Scientist: The target is the epsilon chain of spinach chloroplast ATP synthase: MTLNLCVLTPNRSIWNSEVKEIILSTNSGQIGVLPNHAPTATAVDIGILRIRLNDQWLTLALMGGFARIGNNEITILVNDAERGSDIDPQEAQQTLEIAEANLRKAEGKRQKIEANLALRRARTRVEASNTISS

The starting antibody Fv is: VH: QVQLVQSGAEVKKPGSSVKVSCKASGGTYSDLDMHWVRQAPGQGLEYLGYILGFFDLENYNEKFKGRVTITADKSTSTAYMELSSLRSEDTAVYYCARGYGRVNPGDIQYWGQGTMVTVSS VL: DVVMTQSPLSLPVTLGQPASISCRSSQSLLLDVGINSLYWFQQRPGQSPRRLIYKASNRDSGVPDRFSGSGSGTDFTLKISRVEAEDVGVYYCMQGLEVPITFGQGTKLEIK

Predicted starting complex, target first:
């Protein structure tokens, strides 16, 4: 029993294959999706998507989006996504440090909002790069 | 069984617009995801763009940006492609296409019968 | 844009003999764990395209087993083990990785 997972941006496909299970970060917390999951649609938070292939887990860093689940199909439209294995951990850590510094320097509402989003993305990239995969 | 039925052939003058319809039936979802592809006489296939009805998302081949508009009417299960500022090189058969039940823009499987659009003065 | 290049563009074949069509992409179509976003279509004279192969090597339901797809990354092949009269038409490869979705130029298969 499998799920058809599709992860895409408007311009490109990121993932398009069958999986056994996913764990998806939503605005209301993480949800696990197994075959025959009830139909649902949800906002997808900046966070980790975990994908199970048999006994192997893989990780994508998702930069927010929206998901449709139903009929053993999962479609996730995201702003951006990266495989954890494609992220250089040192570069991700450096980007995190830059994002932290930029938040400390941020002045005004707009700059603080932008700095917080960048920080959330950088943290997610670091987390994805450090997660054991394949 | 997915079926796609397109509107009839059209003859247009340069500078005008054409709107081709594609009515979908069958499949597992009421959402209207649709790709549009054209084929000039004796030539290959050329992609125009898509709509993902569930996500209210359209995206277009940059070659046609500003001239193509893709829309969907979920109440009638009909997608539309409109091409404006027509030129003689726009003479082609226009196809709608989609995957089974949805959803992967790259998983084009089912095609309409095609709509011939002829642009001549 | 991902450029898709087919060869040959014209393929005369003797009935009952094998046929092979090559498709090359300007960039890797490898998507996820061994999945290539490469598709093959057949267009018979006067008809709409029909998908034969999805994700490089998977035959669609109802497609005869004499059709097979192979390849990965940038180089792909469609093979017909024994050409039959109904196989006459134009064959296209397509990449589904990124917009604009692009097709090869087409290979016209004819019976000698």
């Amino acid at each position: 029993m499998t799920l058809n997972l599709c992860v895409l941006t408007p311009n490109r496909s990121i993932w398009n294959s069958e999986v056994k299970e996913i764990i998806l970060s939503t605005n209301s917390g993480q949800i696990g999706v197994l075959p025959n999951h009830a139909p649902t649609a949800t906002a997808v938070d900046i966070g980790i998507l975990r994908i199970r292939l048999n006994d192997q887990w893989l990780t994508l860093a998702l930069m927010g989006g929206f998901a449709r689940i139903g009929n053993n199909e999962i479609t996730i439209l995201v702003n951006d996504a990266e495989r954890g294995s494609d992220i250089d951990p040192q570069e991700a850590q450096q980007t995190l440090e830059i994002a932290e510094a930029n938040l400390r320097k941020a002045e005004g509402k707009r700059q603080k909002i932008e700095a917080n989003l960048a920080l959330r993305r950088a943290r997610t990239r670091v987390e994805a790069s450090n997660t054991i995969s394949s | 069984q997915v079926q796609l039925v397109q509107s009839g052939a059209e003859v247009k003058k340069p500078g005008s617009s054409v709107k081709v319809s594609c009515k979908a039936s069958g499949g597992t979802y009421s959402d209207l995801d649709m790709h549009w592809v054209r084929q000039a006489p004796g030539q290959g296939l050329e992609y125009l763009g898509y709509i993902l009805g569930f996500f209210d998302l359209e995206n277009y081949n940059e070659k046609f940006k500003g001239r193509v508009t893709i829309t969907a009417d979920k109440s009638t299960s009909t997608a539309y492609m409109e091409l404006s500022s027509l030129r003689s090189e726009d003479t082609a058969v226009y196809y709608c296409a989609r995957g089974y039940g949805r959803v992967n823009p790259g998983d084009i499987q089912y095609w309409g019968q095609g709509t011939m659009v002829t642009v001549s003065s | 844009d991902v450029v898709m290049t087919q060869s040959p563009l014209s393929l005369p074949v003797t009935l009952g003999q094998p046929a092979s069509i090559s498709c090359r992409s300007s960039q890797s179509l490898l998507l996820d764990v061994g999945i290539n976003s490469l598709y093959w279509f057949q267009q018979r004279p006067g008809q709409s395209p029909r998908r034969l192969i999805y994700k490089a090597s998977n035959r669609d339901s109802g497609v005869p087993d004499r059709f097979s797809g192979s390849g990965s990354g940038t180089d792909f092949t469609l093979k017909i083990s024994r050409v039959e009269a109904e196989d006459v038409g134009v064959y296209y490869c397509m990449q589904g990785l990124e917009v604009p979705i692009t097709f090869g130029q087409g290979t016209k298969l004819e019976i000698k």

Where do they meet?

Colleague: Mainly along target residues 6 to 17, two strands joined by a turn at Pro10 and Asn11. Nearby lie hydrophobic Phe66 and Leu77 and charged Arg68 and Glu73. Every structure here is predicted, and every effect on binding is a model's judgment, not a measurement. Numbering is sequential along each chain, and residues without a heavy-chain or light-chain label are the target's. The best design so far is the template.

Scientist: What does heavy-chain D31Y do?

Colleague: The aspartate forms a salt bridge with Arg68. The swap is computed to be neutral, so the template stays. Tyrosine lies against Arg68 and hydrogen-bonds to it, perhaps offsetting salt bridges lost here and elsewhere.

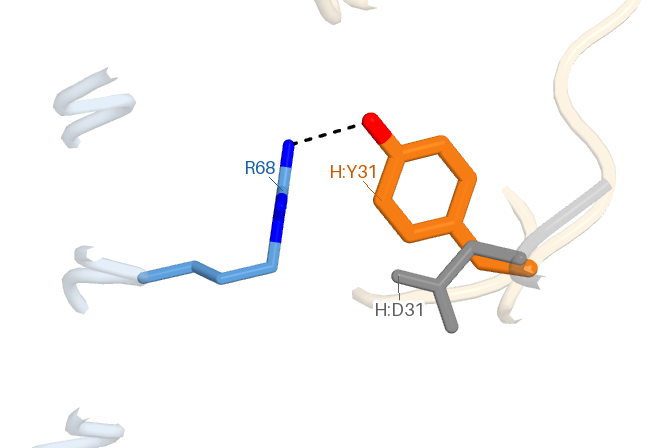
Heavy-chain D31Y beside target Arg68, with the old side chain gray, the new one orange and target residues blue. Throughout, dashed lines are the polar contacts of just the one model drawn; the text goes by what most predictions agree on, which may be fewer bonds.

Scientist: And heavy-chain Y50F/F55M?

Colleague: The tyrosine hydrogen-bonds to Pro10's backbone, and the phenylalanine rests on Phe66, Thr75 and Leu77. The pair is computed to be strongly unfavorable. The antibody can no longer be placed reliably, so contacts cannot explain why.

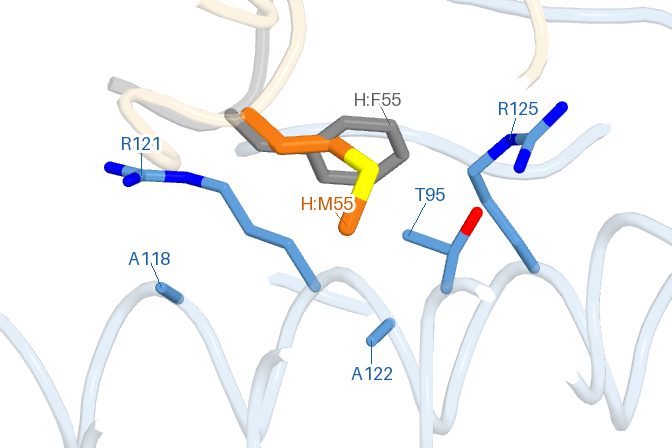
Heavy-chain F55M, with the old binder overlaid on the new pose, near target Thr95, Ala118, Arg121, Ala122 and Arg125.

Scientist: What about heavy-chain P105R with light-chain I35T?

Colleague: Proline touches Leu8, and isoleucine touches Ser17. This round is computed to be favorable and becomes the template. Arginine stretches along Leu8, Asn11 and Arg12, hydrogen-bonding to the backbones of Thr9, Pro10 and Arg12, while threonine bonds to Ser17. Either swap could supply the gain.

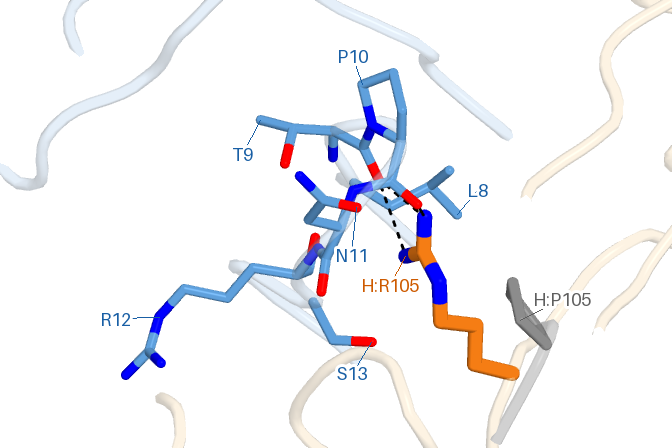
Heavy-chain P105R with target Leu8 through Ser13.

Scientist: Heavy-chain N59Q with light-chain G96H?

Colleague: Asparagine hydrogen-bonds to Asn11 and Pro10's backbone, while glycine only grazes Ser13. The computed result is little changed, and neither is kept. Glutamine trades those bonds for packing on Pro10, and a new backbone bond from histidine to Ser13 may compensate.

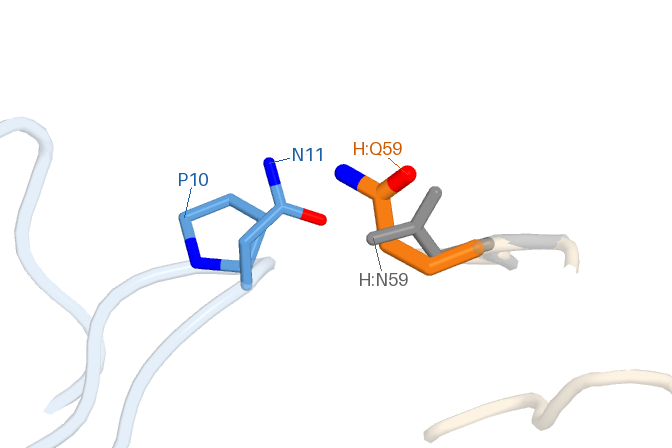
Heavy-chain N59Q beside target Pro10 and Asn11.

Scientist: How does heavy-chain G101R fare?

Colleague: Glycine scarcely reaches Glu73. Computed to be slightly favorable, the swap joins the template. Arginine packs against Glu73 and forms a salt bridge. The gain may be small because heavy-chain Arg102 already pairs with that charge and now loses its packing there.

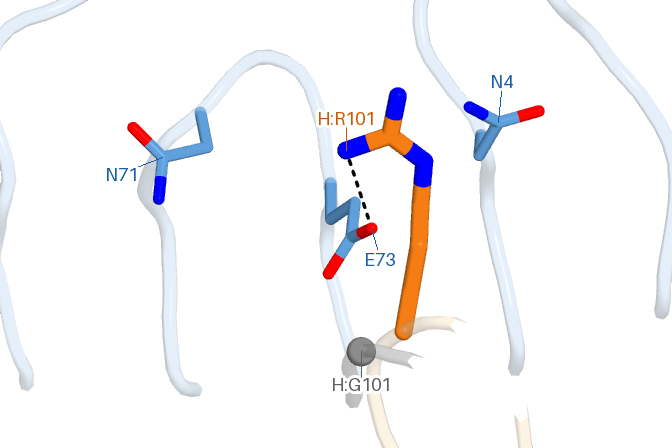
Heavy-chain G101R with target Asn4, Asn71 and Glu73.

Scientist: Heavy-chain R102N with light-chain D32E?

Colleague: The arginine pairs with Glu73 but also presses against positively charged Arg68. The aspartate touches Trp15 and hydrogen-bonds to Ser17 and Asn16's backbone. Together the swaps are computed to be unfavorable. Asparagine bonds to Glu73 and Thr75, and glutamate keeps the aspartate's partners. The cost may lie elsewhere, since heavy-chain Asn104 and Arg105 both lose hydrogen bonds.

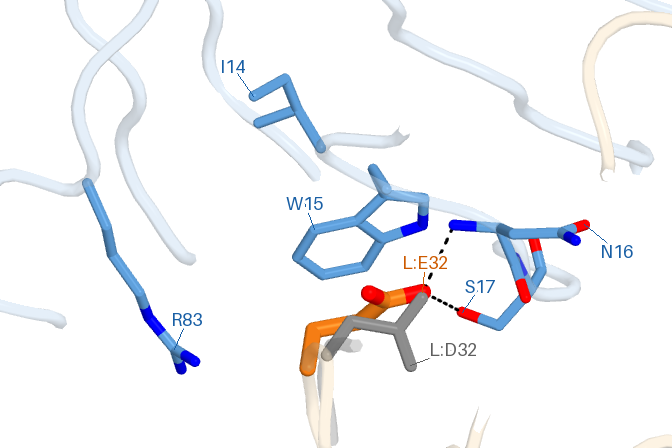
Light-chain D32E with target Ile14 through Ser17 and Arg83.

Scientist: And heavy-chain R102N/R105F?

Colleague: The first arginine contacts Glu73 and Arg68, as before. The second lies along Pro10 to Arg12, bonding to the Thr9 and Pro10 backbones. This combination is computed to be favorable and is carried forward. Asparagine settles against Cys6, and phenylalanine covers Leu8, Pro10, Asn11 and Arg12. Less repulsion from Arg68 and broad aromatic packing could both contribute.

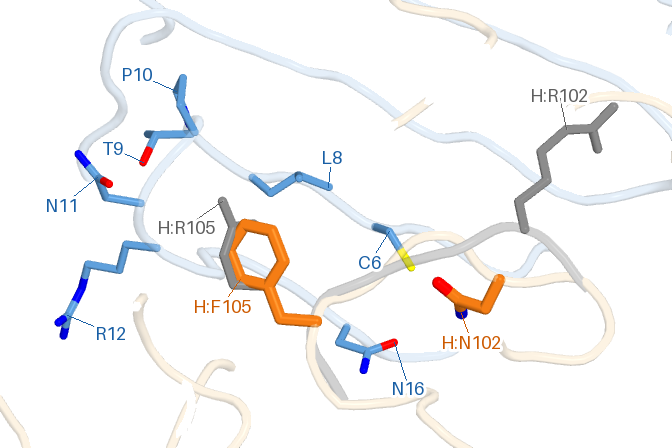
Heavy-chain R102N/R105F with target Cys6, Leu8 through Arg12, and Asn16.

Scientist: What about heavy-chain F105P with light-chain D32S?

Colleague: Phenylalanine covers the turn, and aspartate engages Trp15, Asn16, Ser17 and now Arg83. The round is computed to be unfavorable. Proline reaches only Leu8, and serine loses the bonds to Ser17 and Arg83, so either loss may matter.

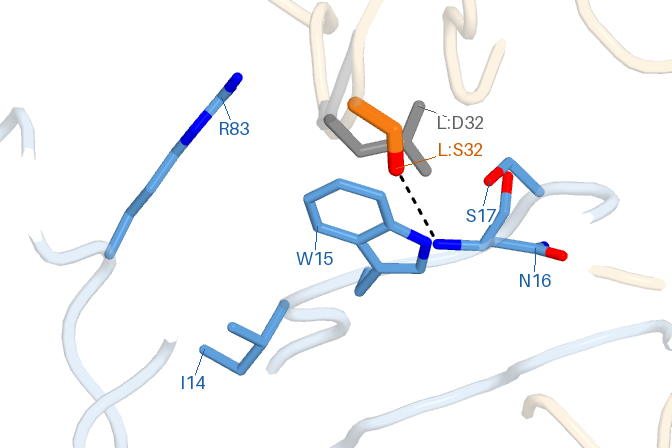
Light-chain D32S beside target Ile14 through Ser17 and Arg83.

Scientist: Heavy-chain R101N with light-chain D32S?

Colleague: Arginine pairs with Glu73, and aspartate has those same four partners. Replacing both is computed to be unfavorable. Asparagine merely brushes Asn71 and Glu73, while serine again holds only Trp15 and Asn16. The missing salt bridge and hydrogen bonds are both plausible causes.

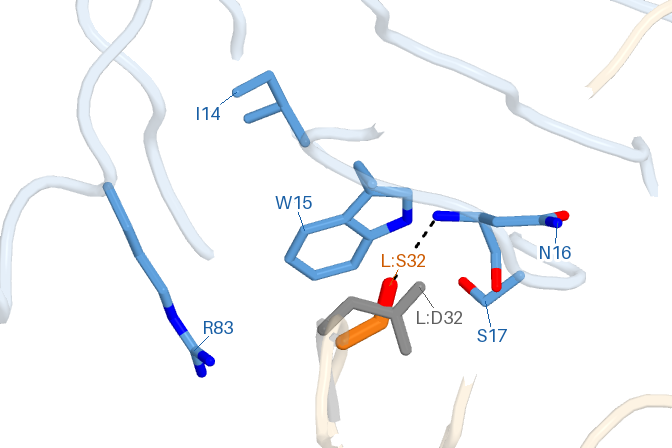
Light-chain D32S with target Trp15, Asn16, Ser17 and Arg83.

Scientist: And heavy-chain F105P alone?

Colleague: The ring spans Leu8 and Pro10 to Arg12. Its removal is computed to be unfavorable. Proline makes no consistent target contact, which suggests this position needs a side chain large enough to cover the turn.

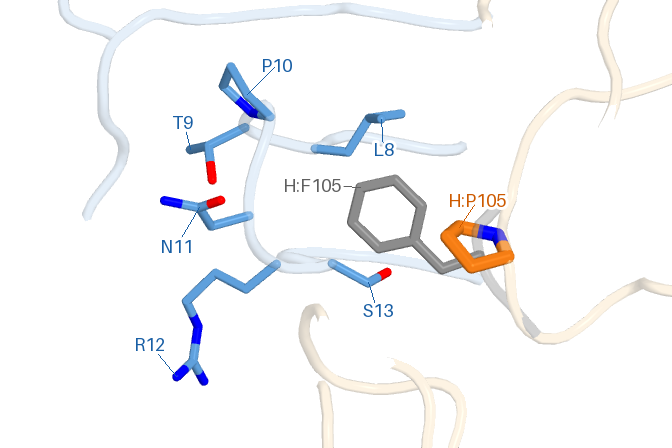
Heavy-chain F105P with target Leu8 through Ser13.

Scientist: What does light-chain D32Q/T35L do?

Colleague: Aspartate holds Trp15 to Ser17 and Arg83, while threonine just skims Asn16 and Ser17. The pair is computed to be unfavorable. Glutamine keeps all but the Arg83 bond, and leucine hardly meets Asn16. Neighboring light-chain Val33 loses Trp15 and Leu53, so the loop may sit less snugly.

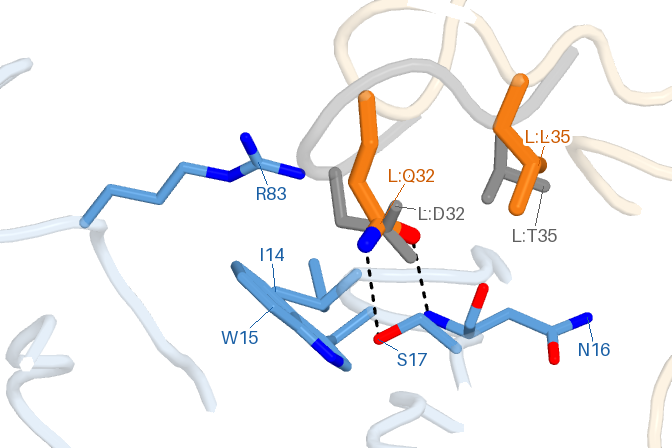
Light-chain D32Q/T35L with target Ile14 through Ser17 and Arg83.

Scientist: Light-chain D32L by itself?

Colleague: The aspartate leans on Trp15 and hydrogen-bonds to Asn16, Ser17 and, through its backbone, Arg83. This swap is computed to be unfavorable. Leucine touches Trp15 and Arg83 but makes none of those bonds. The spot probably suits a short side chain with hydrogen-bond acceptors.

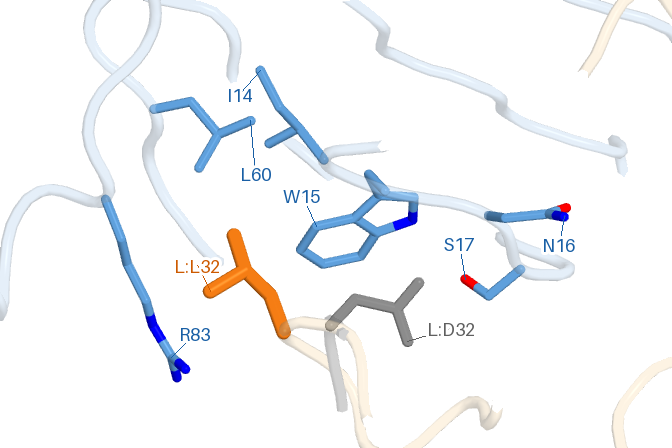
Light-chain D32L with target Ile14 through Ser17, Leu60 and Arg83.

Scientist: How about heavy-chain F54Y/R101H?

Colleague: Phenylalanine rests on Phe66 and Arg68, and arginine pairs with Glu73. The change is computed to be slightly unfavorable. Tyrosine keeps only Arg68, and histidine replaces the salt bridge with a hydrogen bond. Retaining some contact at each position may limit the cost.

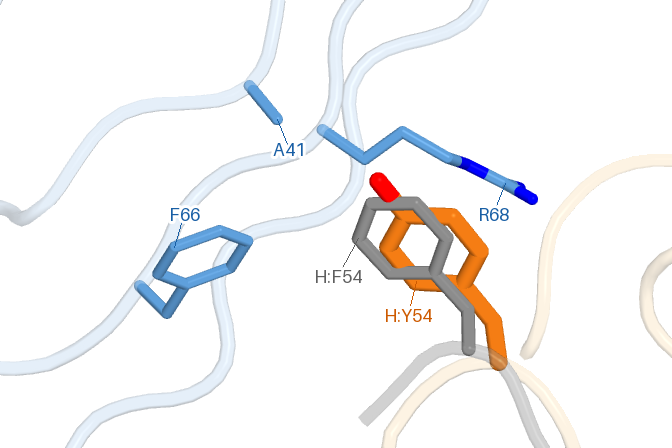
Heavy-chain F54Y with target Ala41, Phe66 and Arg68.

Scientist: Heavy-chain F105D with light-chain D32Y?

Colleague: Phenylalanine covers Leu8 and the turn, and aspartate bonds to Asn16, Ser17 and Arg83. This round is computed to be strongly unfavorable. The new aspartate contacts Asn16 instead of the turn, while tyrosine lies against Trp15, Leu58 and Arg83 without hydrogen bonds. Two anchors are probably weakened at once.

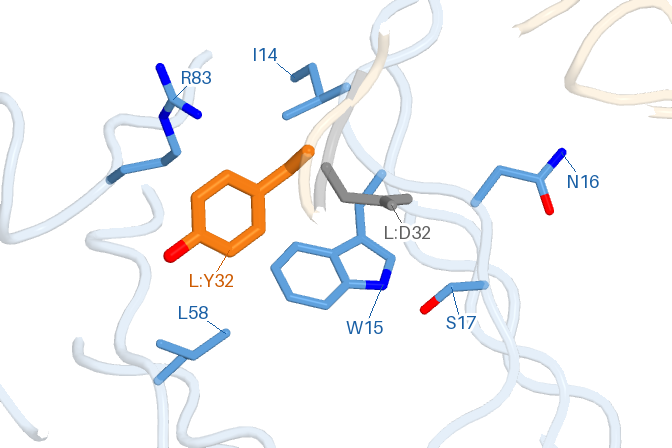
Light-chain D32Y with target Ile14 through Ser17, Leu58 and Arg83.

Scientist: And heavy-chain Y50L?

Colleague: Tyrosine hydrogen-bonds to Pro10's backbone. The swap is computed to be neutral and is not kept. Leucine has no stable target contact, so that bond seems dispensable here. This casts suspicion on the methionine in heavy-chain Y50F/F55M, though the template and the replacement differ.

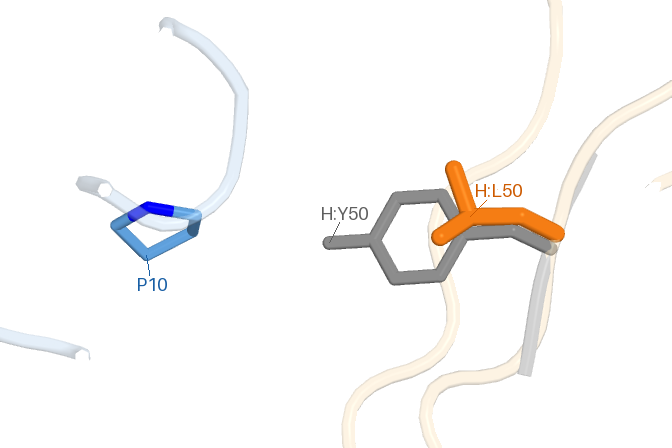
Heavy-chain Y50L beside target Pro10.

Scientist: Which design comes out best?

Colleague: The one with heavy-chain G101R/R102N/P105F and light-chain I35T. It is computed to be far more favorable than the start, with a confidently predicted interface: VH: QVQLVQSGAEVKKPGSSVKVSCKASGGTYSDLDMHWVRQAPGQGLEYLGYILGFFDLENYNEKFKGRVTITADKSTSTAYMELSSLRSEDTAVYYCARGYRNVNFGDIQYWGQGTMVTVSS VL: DVVMTQSPLSLPVTLGQPASISCRSSQSLLLDVGTNSLYWFQQRPGQSPRRLIYKASNRDSGVPDRFSGSGSGTDFTLKISRVEAEDVGVYYCMQGLEVPITFGQGTKLEIK

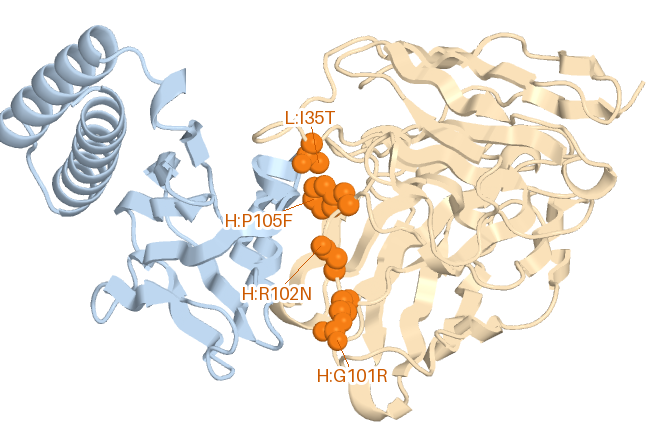
The final complex, with the target pale blue, the binder pale orange and side chains that differ from the start as orange spheres.

Scientist: So what does this target want?

Colleague: The predictions favor a large side chain such as phenylalanine at heavy-chain 105, covering Leu8 and the turn, and aspartate at light-chain 32, bonding to Asn16 and Ser17. Arginine at heavy-chain 101 adds a little opposite Glu73. Uncharged heavy-chain Asn102 and polar light-chain Thr35 each arrive with another swap, so their own contributions are uncertain.

The best model also keeps heavy-chain Phe54 and heavy-chain Phe55 against Phe66, light-chain Leu31 along Ser13 to Asn16, and backbone bonds from light-chain positions 97 and 99 to Ser13 and Asn11. Heavy-chain positions 31, 50 and 59 appear more tolerant.

The predictions disfavor proline at heavy-chain 105 and leucine at light-chain 32. Paired swaps also argue, less directly, against aspartate at heavy-chain 105, methionine at heavy-chain 55, and glutamate, serine, glutamine or tyrosine at light-chain 32.